The target is a putative quinol monooxygenase from Sphingomonadaceae. Its site combines an alanine-rich helical surface with neighboring loops and strands, offering small hydrophobic side chains and exposed backbone.

Target sequence: MPVTVIAEFHAAPGKLDELTATLKAVLPDTRAYDGCLGLDSWLDPARDTIILTEQWVSHDHYDRYLAWRSETGVLAAAAGLLEGGAAGFVPRKCVAAGV

Starting minibinder, 94 residues: VNVSRLSPAEFRSLMRRIVWFARGAKRLSEALFEMRALRAILRAARRRGDRERIRLTRRVLRIFRRKARRLARRERRSGGSGSSSSEEALIAAD

In silico complex, binder last:
Amino acid sequence: MPVTVIAEFHAAPGKLDELTATLKAVLPDTRAYDGCLGLDSWLDPARDTIILTEQWVSHDHYDRYLAWRSETGVLAAAAGLLEGGAAGFVPRKCVAAGV
Amino acid sequence: VNVSRLSPAEFRSLMRRIVWFARGAKRLSEALFEMRALRAILRAARRRGDRERIRLTRRVLRIFRRKARRLARRERRSGGSGSSSSEEALIAAD
Repeated sequence: MPVTVIAEFHAAPGKLDELTATLKAVLPDTRAYDGCLGLDSWLDPARDTIILTEQWVSHDHYDRYLAWRSETGVLAAAAGLLEGGAAGFVPRKCVAAGV
Repeated sequence: VNVSRLSPAEFRSLMRRIVWFARGAKRLSEALFEMRALRAILRAARRRGDRERIRLTRRVLRIFRRKARRLARRERRSGGSGSSSSEEALIAAD
């Protein structure tokens, strides 16, 4: 059964444009990654936060994807664009609420 | 993210994510940046007297410290410059 991940990227002060550009550059590879069924991106302008609504075959597929991003160094490189560094990346693994 | 408002389980999850960031750091500056953020978390945990958060944050700092030393050695080998005593102070700070 497919699962949803809601991922938040909280931009550091003055970094929203650069964060947006970075996500635009890397998300095609996300969409192509094994187990990604698709994603949409959203801006919360009041909080300078990019929100991704992602669908995956399983949470395990998402974990493999995230491990890959970690190993390539993309997450470490992006941390300077995030409020609080790594703390500014907040993935939330969800299951259907049935409502 | 307001780290002080996280539950114990959410805090443990954050520490695991931060370790994933450490594994991928390719530049000393990236490791030092995360160490600065971790030190802020540690100071907050110490002010609260939160022994578990202190212990967990120090564990993650040790991982980053080891990574930072490895990156510092690699960058000195490649670039042949830099103040090693200033870098060691930033790496060693608790």

The binder's first two helices face the site, which lies mostly between target Leu66 and Arg92. All structures and changes in binding described here are computed predictions, and none is a measurement. Each trial mutates the best binder so far, called the reference, and is compared with it.

## Trial 1: position 18

The mutation p.Ile18Val shortens a helix 1 residue that rests against target Ala86. Predicted affinity is essentially unchanged, and the starting design remains the reference. Valine still reaches Ala86, so isoleucine's extra carbon seems to add little.

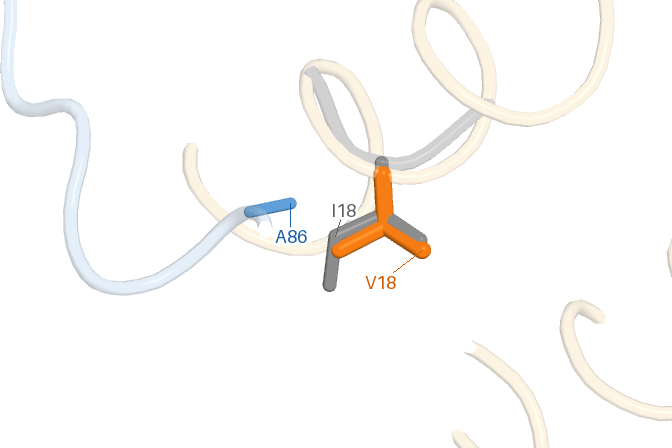
Close-up of p.Ile18Val beside target Ala86, with the old side chain in gray, the new one in orange and the target in blue. These views use one predicted model apiece and draw its polar contacts as dashes; only those that persist from model to model count as bonds in the text.

## Trial 2: positions 14, 18 and 21

Helix 1 receives p.Leu14Glu, p.Ile18Met and p.Phe21Tyr. Leu14 touches target Ala87, Ile18 meets target Ala86, and Phe21 sits among target Leu75, Ala79, Ala86 and Phe89. The set is predicted to destabilize the complex greatly and is dropped. No reliable binding arrangement emerges. A charge or hydroxyl may be costly against these nonpolar residues, but the effects cannot be separated.

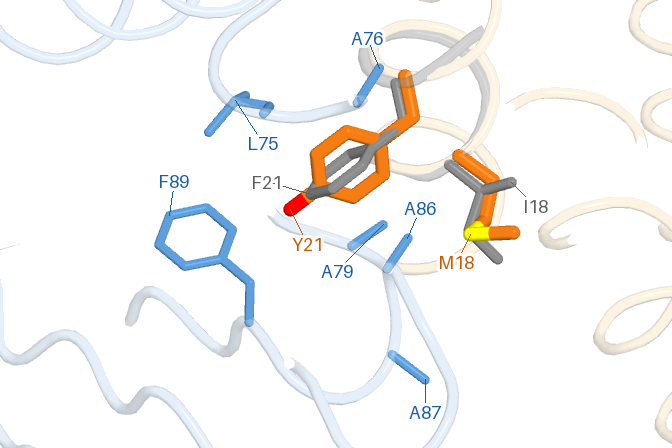
p.Phe21Tyr and p.Ile18Met, overlaid on the reference pose, with target Leu75, Ala79, Ala86 and Phe89.

## Trial 3: position 18

With p.Ile18Thr, a polar residue replaces the isoleucine against target Ala86. The variant comes out ahead in the prediction and becomes the reference. Threonine keeps the same contact. Since the similarly shaped valine makes no difference, the hydroxyl may suit a partly exposed position, although no hydrogen bond to the target appears.

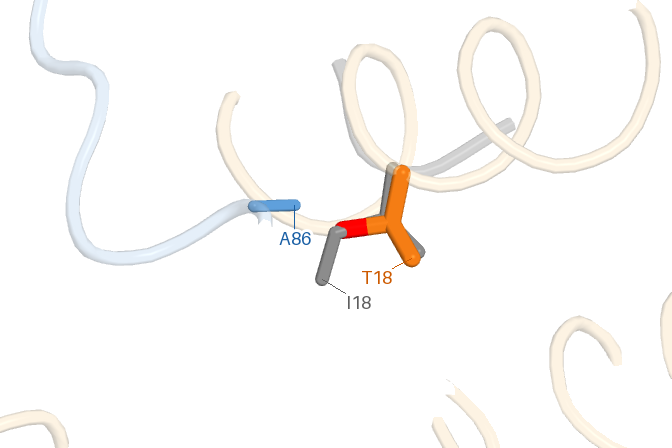
p.Ile18Thr next to target Ala86.

## Trial 4: positions 33, 64 and 93

This trial combines p.Phe33Arg, p.Phe64Tyr and p.Ala93Leu. Phe33, in helix 2, lies across target Ala79, Gly80 and Gly85; binder Phe64 (helix 3) and Ala93 (a loop) have no lasting target contact. The prediction is about level, so the reference stays. Arg33 touches only target Gly80, and the other two remain off the interface, suggesting that the ring at 33 is dispensable.

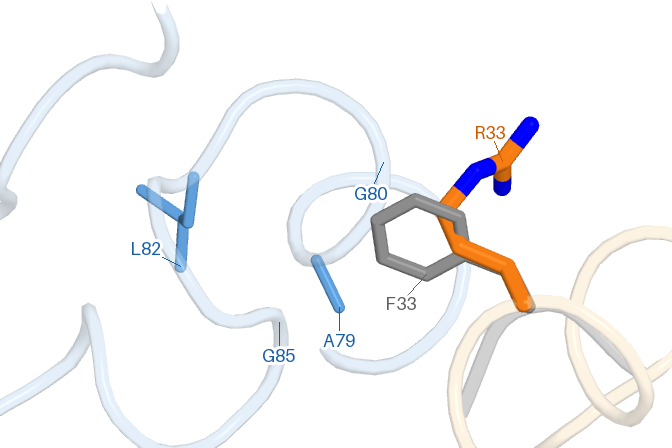
p.Phe33Arg with target Ala79, Gly80, Leu82 and Gly85.

## Trial 5: position 33

On its own, p.Phe33Asp exchanges the ring over target Ala79, Gly80 and Gly85 for a short acid. Predicted affinity hardly moves, and the mutation is not kept. Aspartate only grazes Gly80, so the ring's contacts apparently bring little net benefit.

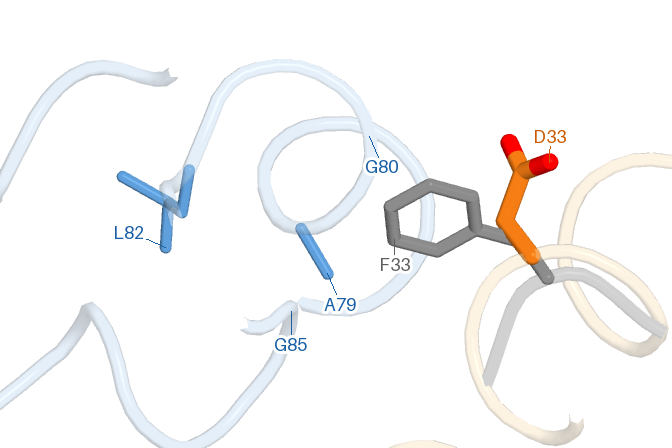
p.Phe33Asp near target Ala79, Gly80, Leu82 and Gly85.

## Trial 6: position 50

The mutation p.Asp50Asn removes the charge from a loop residue with no persistent target partner. It comes out roughly even in the prediction, leaving the reference in place. Asparagine finds no partner either, which probably explains the indifference.

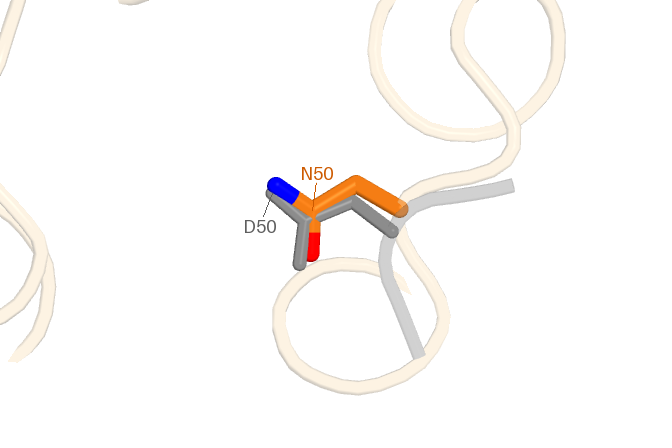
p.Asp50Asn, with no target residue near enough to draw.

## Trial 7: positions 18, 20 and 24

Here p.Thr18Asp, p.Trp20Leu and p.Gly24Thr alter helix 1. Thr18 touches target Ala86, Trp20 leans on target Leu66 and Ser70 with a backbone hydrogen bond to the latter, and Gly24 skims target Ser70, Gly73 and Ala76. Predicted affinity is far lower, and the set is discarded. The binder cannot be placed with confidence. A charge at 18 or crowding at 24 could be responsible, though neither is tested alone.

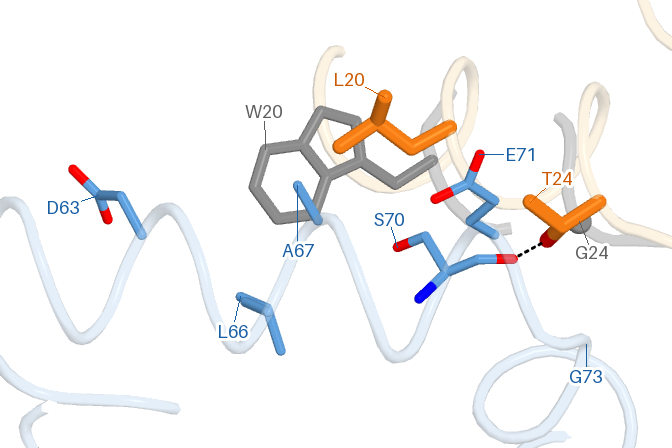
p.Trp20Leu and p.Gly24Thr with target Leu66, Ala67, Ser70 and Gly73.

## Trial 8: positions 18, 21 and 30

The mutations are p.Thr18Ala, p.Phe21Tyr and p.Glu30Phe. Thr18 meets target Ala86, Phe21 contacts target Leu75, Ala79 and Ala86, and Glu30 in helix 2 rests on target Ala76. The variant falls far behind in the prediction and is set aside. Its contacts are too uncertain to read. Tyr21 is shared with trial 2, hinting that its hydroxyl fits the hydrophobic patch poorly.

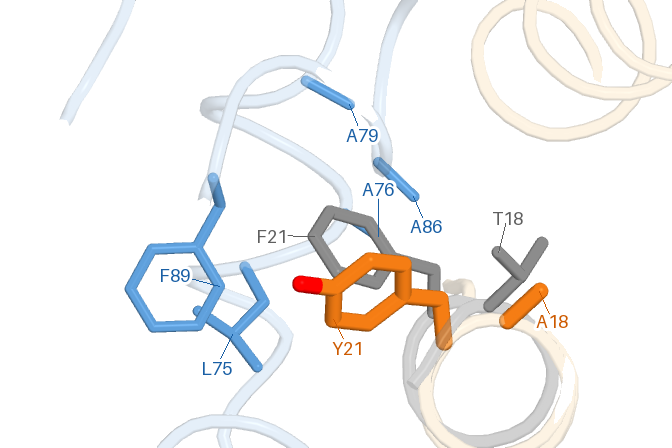
p.Phe21Tyr and p.Thr18Ala, laid onto the reference pose, with target Leu75, Ala79, Ala86 and Phe89.

## Trial 9: positions 17, 21 and 34

This variant carries p.Arg17His, p.Phe21Leu and p.Glu34Leu. Arg17 in helix 1 touches target Phe89 and Pro91, while Glu34 in helix 2 touches target Gly85 and Ala86; they hydrogen-bond to the backbones of Phe89 and Ala86, respectively. Phe21 occupies the patch around target Leu75. A large destabilization is predicted, and the reference holds. No dependable pose results, perhaps because both polar anchors change along with the ring.

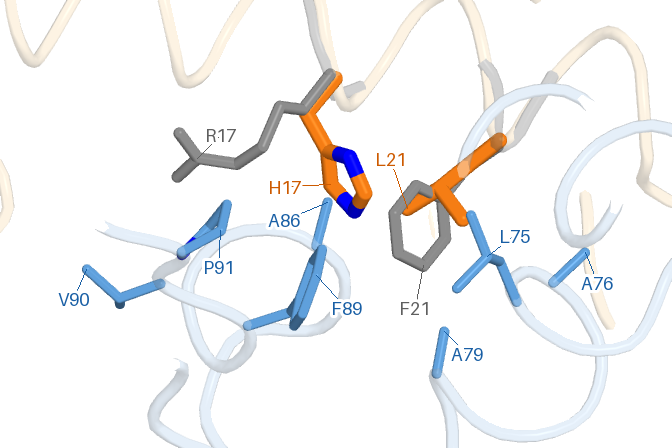
p.Phe21Leu and p.Arg17His, superimposed on the reference pose, with target Leu75, Ala79, Phe89 and Pro91.

## Trial 10: positions 3, 21 and 37

In this trial p.Val3Ala and p.Ala37Pro accompany p.Phe21His. Loop residue Val3 brushes target Ala87, Ala37 brushes target Gly84, and Phe21 lies against target Leu75, Ala79 and Ala86. Predicted affinity drops steeply, so nothing is retained. The binder's placement is unresolved. Histidine may be too polar for the patch, and proline may distort helix 2.

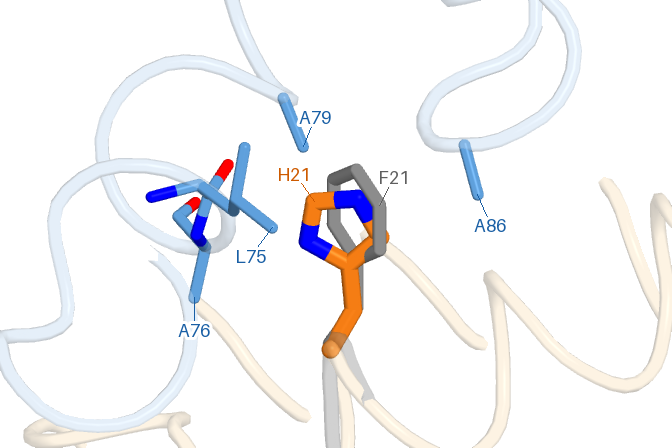
p.Phe21His, overlaid on the reference pose, with target Leu75, Ala76, Ala79 and Ala86.

## Trial 11: positions 20, 85 and 90

The set is p.Trp20Leu, p.Ser85Ala and p.Leu90Val. Trp20 contacts target Leu66 and Ser70, whereas binder Ser85 and Leu90, in helix 4, have no regular target partners. Together they are predicted to stabilize the complex greatly, and all three enter the reference. Leu20 preserves the packing and the backbone hydrogen bond to target Ser70; the others stay off the interface. A compact side chain may fit this surface more easily, but the gain cannot be assigned to leucine alone. Its presence here does point toward the other mutations as the trouble in trial 7.

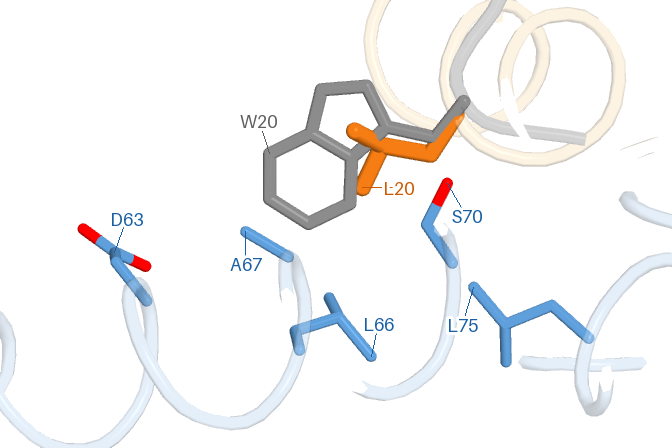
p.Trp20Leu with target Asp63, Leu66, Ala67, Ser70 and Leu75.

## Trial 12: positions 14, 34 and 87

Here p.Leu14Arg joins p.Glu34Ser and p.Glu87Ser. Leu14 covers target Ala87, Glu34 lies along target Gly85 and Ala86 and bonds to the latter's backbone, and binder Glu87 in helix 4 makes no sustained target contact. The variant comes out far behind in the prediction and is dropped. No trustworthy pose is found. Arginine may disrupt a nonpolar contact, and serine is probably too short to replace the Glu34 hydrogen bond.

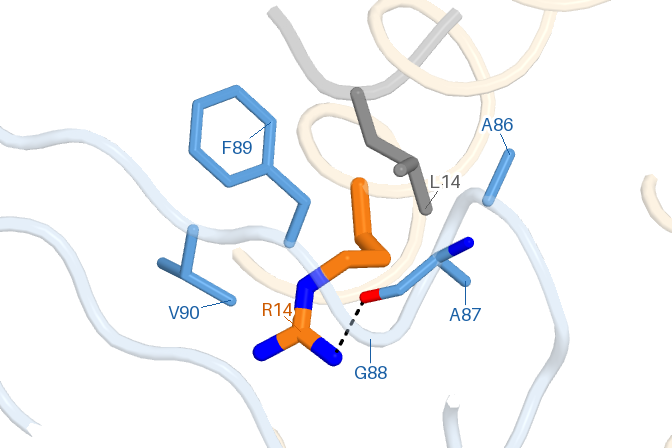
p.Leu14Arg with target Ala86, Ala87, Gly88, Phe89 and Val90.

## Trial 13: positions 17, 33 and 91

The trial applies p.Arg17Phe, p.Phe33Ala and p.Ile91Ser. Arg17 bonds to the target Phe89 backbone and touches target Pro91, Phe33 covers target Ala79, Gly80 and Gly85, and binder Ile91 in helix 4 is off the interface. Predicted affinity is much lower, and the reference stands. Phe17 meets target Leu66, Leu75 and Phe89 without the hydrogen bond, Ala33 and Ser91 hold no target contact, and Leu20 loses its packing against target Ser70. Because position 33 tolerates other replacements, losing arginine is the likelier cause.

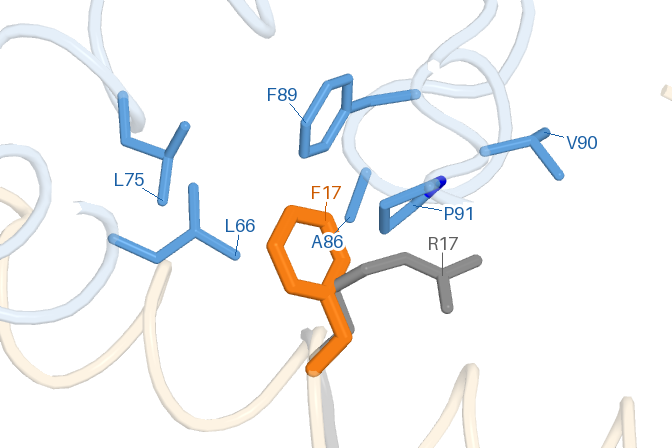
p.Arg17Phe with target Leu66, Leu75, Phe89 and Pro91.

## Trial 14: positions 21, 24 and 30

The mutations p.Phe21Tyr, p.Gly24Asn and p.Glu30Tyr each enlarge a residue. Phe21 nestles among target Leu75, Ala79, Ala86 and Phe89, Gly24 skims target Ser70, Gly73 and Ala76, and Glu30 also meets Ala76. The combination is predicted to destabilize the complex severely and is not kept. The model gives no reliable contacts. Added bulk may prevent close approach, and Tyr21 is again a suspect.

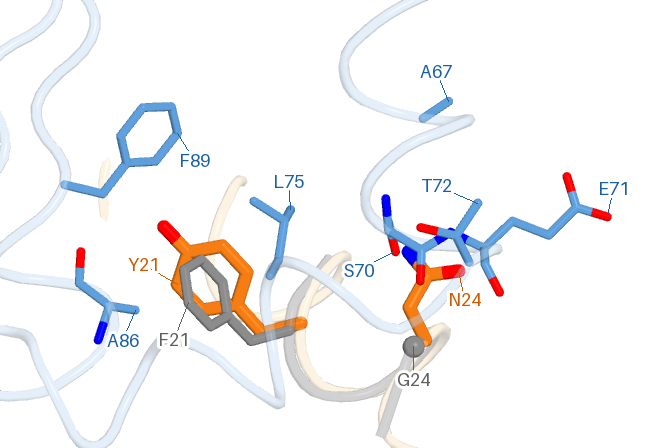
p.Phe21Tyr and p.Gly24Asn, laid onto the reference pose, with target Ser70, Leu75, Ala86 and Phe89.

## Trial 15: position 87

Alone, p.Glu87Asp shortens a helix 4 acid that has no lasting target contact. Predicted affinity is far lower, so the reference is unchanged. Asp87 also stays off the interface, while binder Val1 gains a backbone hydrogen bond to target His10 and a contact with target Val90. These contacts do not explain the loss.

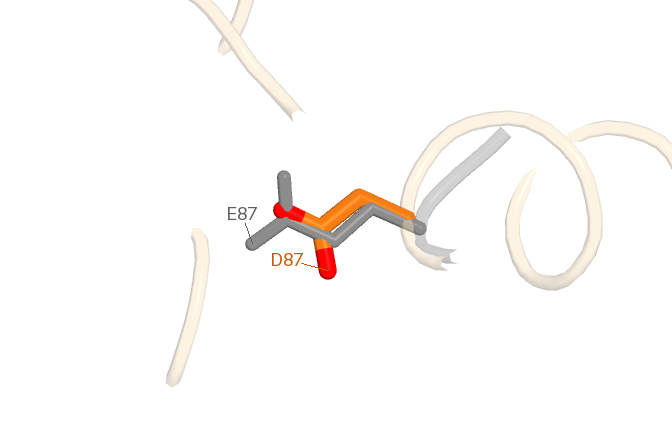
p.Glu87Asp, with no target residue within drawing range.

## Trial 16: position 64

The mutation p.Phe64Tyr adds a hydroxyl to a helix 3 ring outside the interface. The prediction puts it far behind, and it is discarded. Tyr64 does not engage the target, yet the pose shifts: Leu20 leaves target Leu66, Phe33 leaves target Ala79, and Lys26 loses its hydrogen bond to the target Glu71 backbone. The binder's own packing may be disturbed, though this would depend on context, since trial 4 includes the same mutation without a net cost.

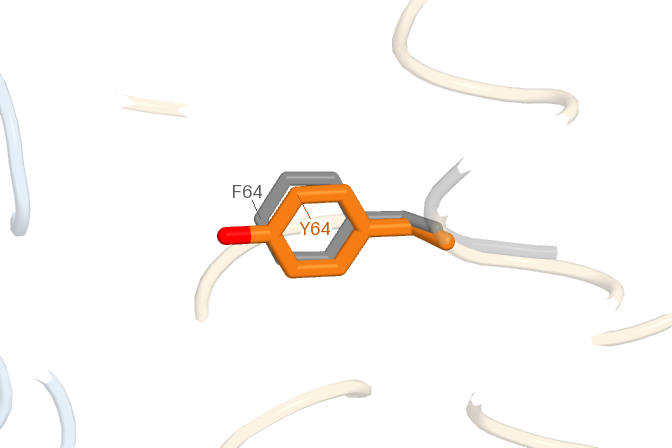
p.Phe64Tyr, with no target residue close enough to show.

## Trial 17: positions 20, 26 and 30

This variant has p.Leu20Met, p.Lys26Met and p.Glu30Lys. Leu20 touches target Leu66 and Ser70, loop residue Lys26 bonds to the target Glu71 backbone and lies against target Gly73, and Glu30 meets target Ala76. Predicted affinity falls sharply, and the set is rejected. No convincing arrangement appears. Losing lysine's amino group or reversing the charge at 30 could contribute, as could the more flexible side chain at 20.

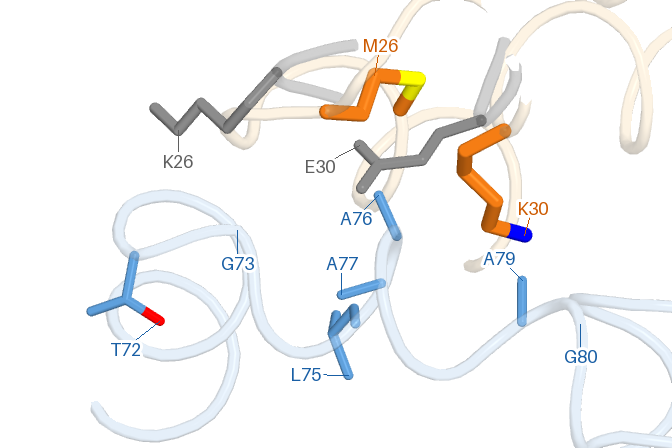
p.Glu30Lys and p.Lys26Met, superimposed on the reference pose, with target Thr72, Gly73, Ala76 and Ala77.

## Trial 18: positions 6, 33 and 87

The mutations are p.Leu6Met, p.Phe33Asp and p.Glu87Asp. Phe33 covers target Ala79, Gly80 and Gly85, while binder Leu6, in a loop, and Glu87 have no consistent target contact. The trio is predicted to stabilize the complex and becomes the reference. None of the new residues holds on to the target, so contacts leave the gain unexplained. Asp33 alone is neutral on an earlier reference and Asp87 alone is strongly unfavorable, suggesting that their effects depend on the surrounding sequence; Met6 is not tested separately.

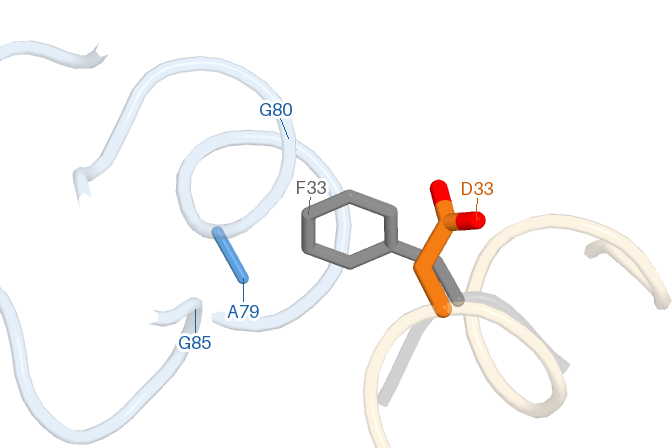
p.Phe33Asp with target Ala79, Gly80 and Gly85.

## Trial 19: position 17

With p.Arg17His, a shorter residue replaces the arginine that touches target Phe89 and Pro91 and bonds to the Phe89 backbone. Predicted affinity is about the same, and arginine stays. His17 retains only the Pro91 contact, and binder Glu34 loses touch with target Gly85. The hydrogen bond thus seems dispensable here, so trial 13 may instead reflect phenylalanine's hydrophobic bulk or the accompanying mutations.

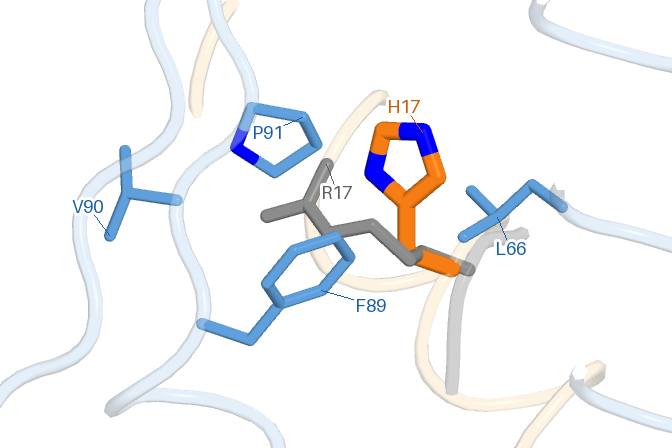
p.Arg17His with target Leu66, Phe89, Val90 and Pro91.

## The resulting design

The best design is that of trial 18, which comes out far ahead of the start in the prediction. It carries p.Leu6Met, p.Ile18Thr, p.Trp20Leu, p.Phe33Asp, p.Ser85Ala, p.Glu87Asp and p.Leu90Val, and its interface is modelled with confidence.

Final sequence: VNVSRMSPAEFRSLMRRTVLFARGAKRLSEALDEMRALRAILRAARRRGDRERIRLTRRVLRIFRRKARRLARRERRSGGSGSSASDEAVIAAD

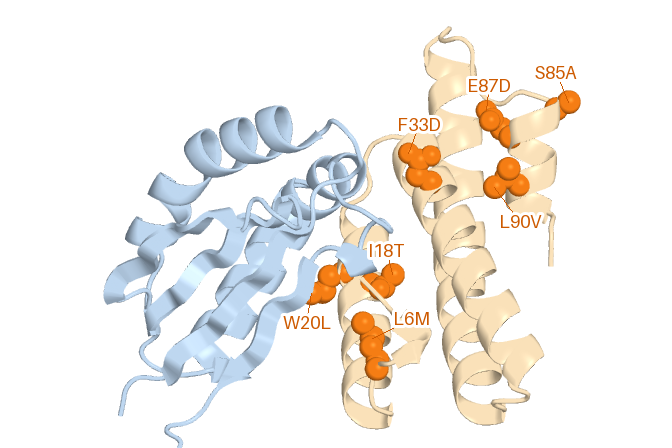
The whole final complex, with the target in pale blue, the binder in pale orange and side chains that differ from the start as orange spheres.

The predictions favor a binder whose first helix fits closely against the target's nonpolar surface. Binder Phe21 sits among target Leu75, Ala79, Ala86 and Phe89, flanked by Leu14 on target Ala87 and Leu20 on target Leu66 and Ser70. Small, polar threonine is preferred at 18, the only gain traced to a single mutation. Around this core, binder Arg17 and Glu34 hydrogen-bond to the target backbone, although histidine serves about equally at 17. Binder Lys26 and Glu30 rest on target Gly73 and Ala76, and binder Val1 reaches target His10, Glu83 and Ala87. Position 33 needs no aromatic ring.

The predictions disfavor replacing Phe21, placing a charge at 14 or 18, enlarging Gly24, or exchanging Glu30 or Glu34, with the caution that all this evidence comes from combined mutations. Even conservative changes away from the interface, as at binder positions 64 and 87, can lower predicted affinity sharply, so they are best judged in the exact sequence that will carry them.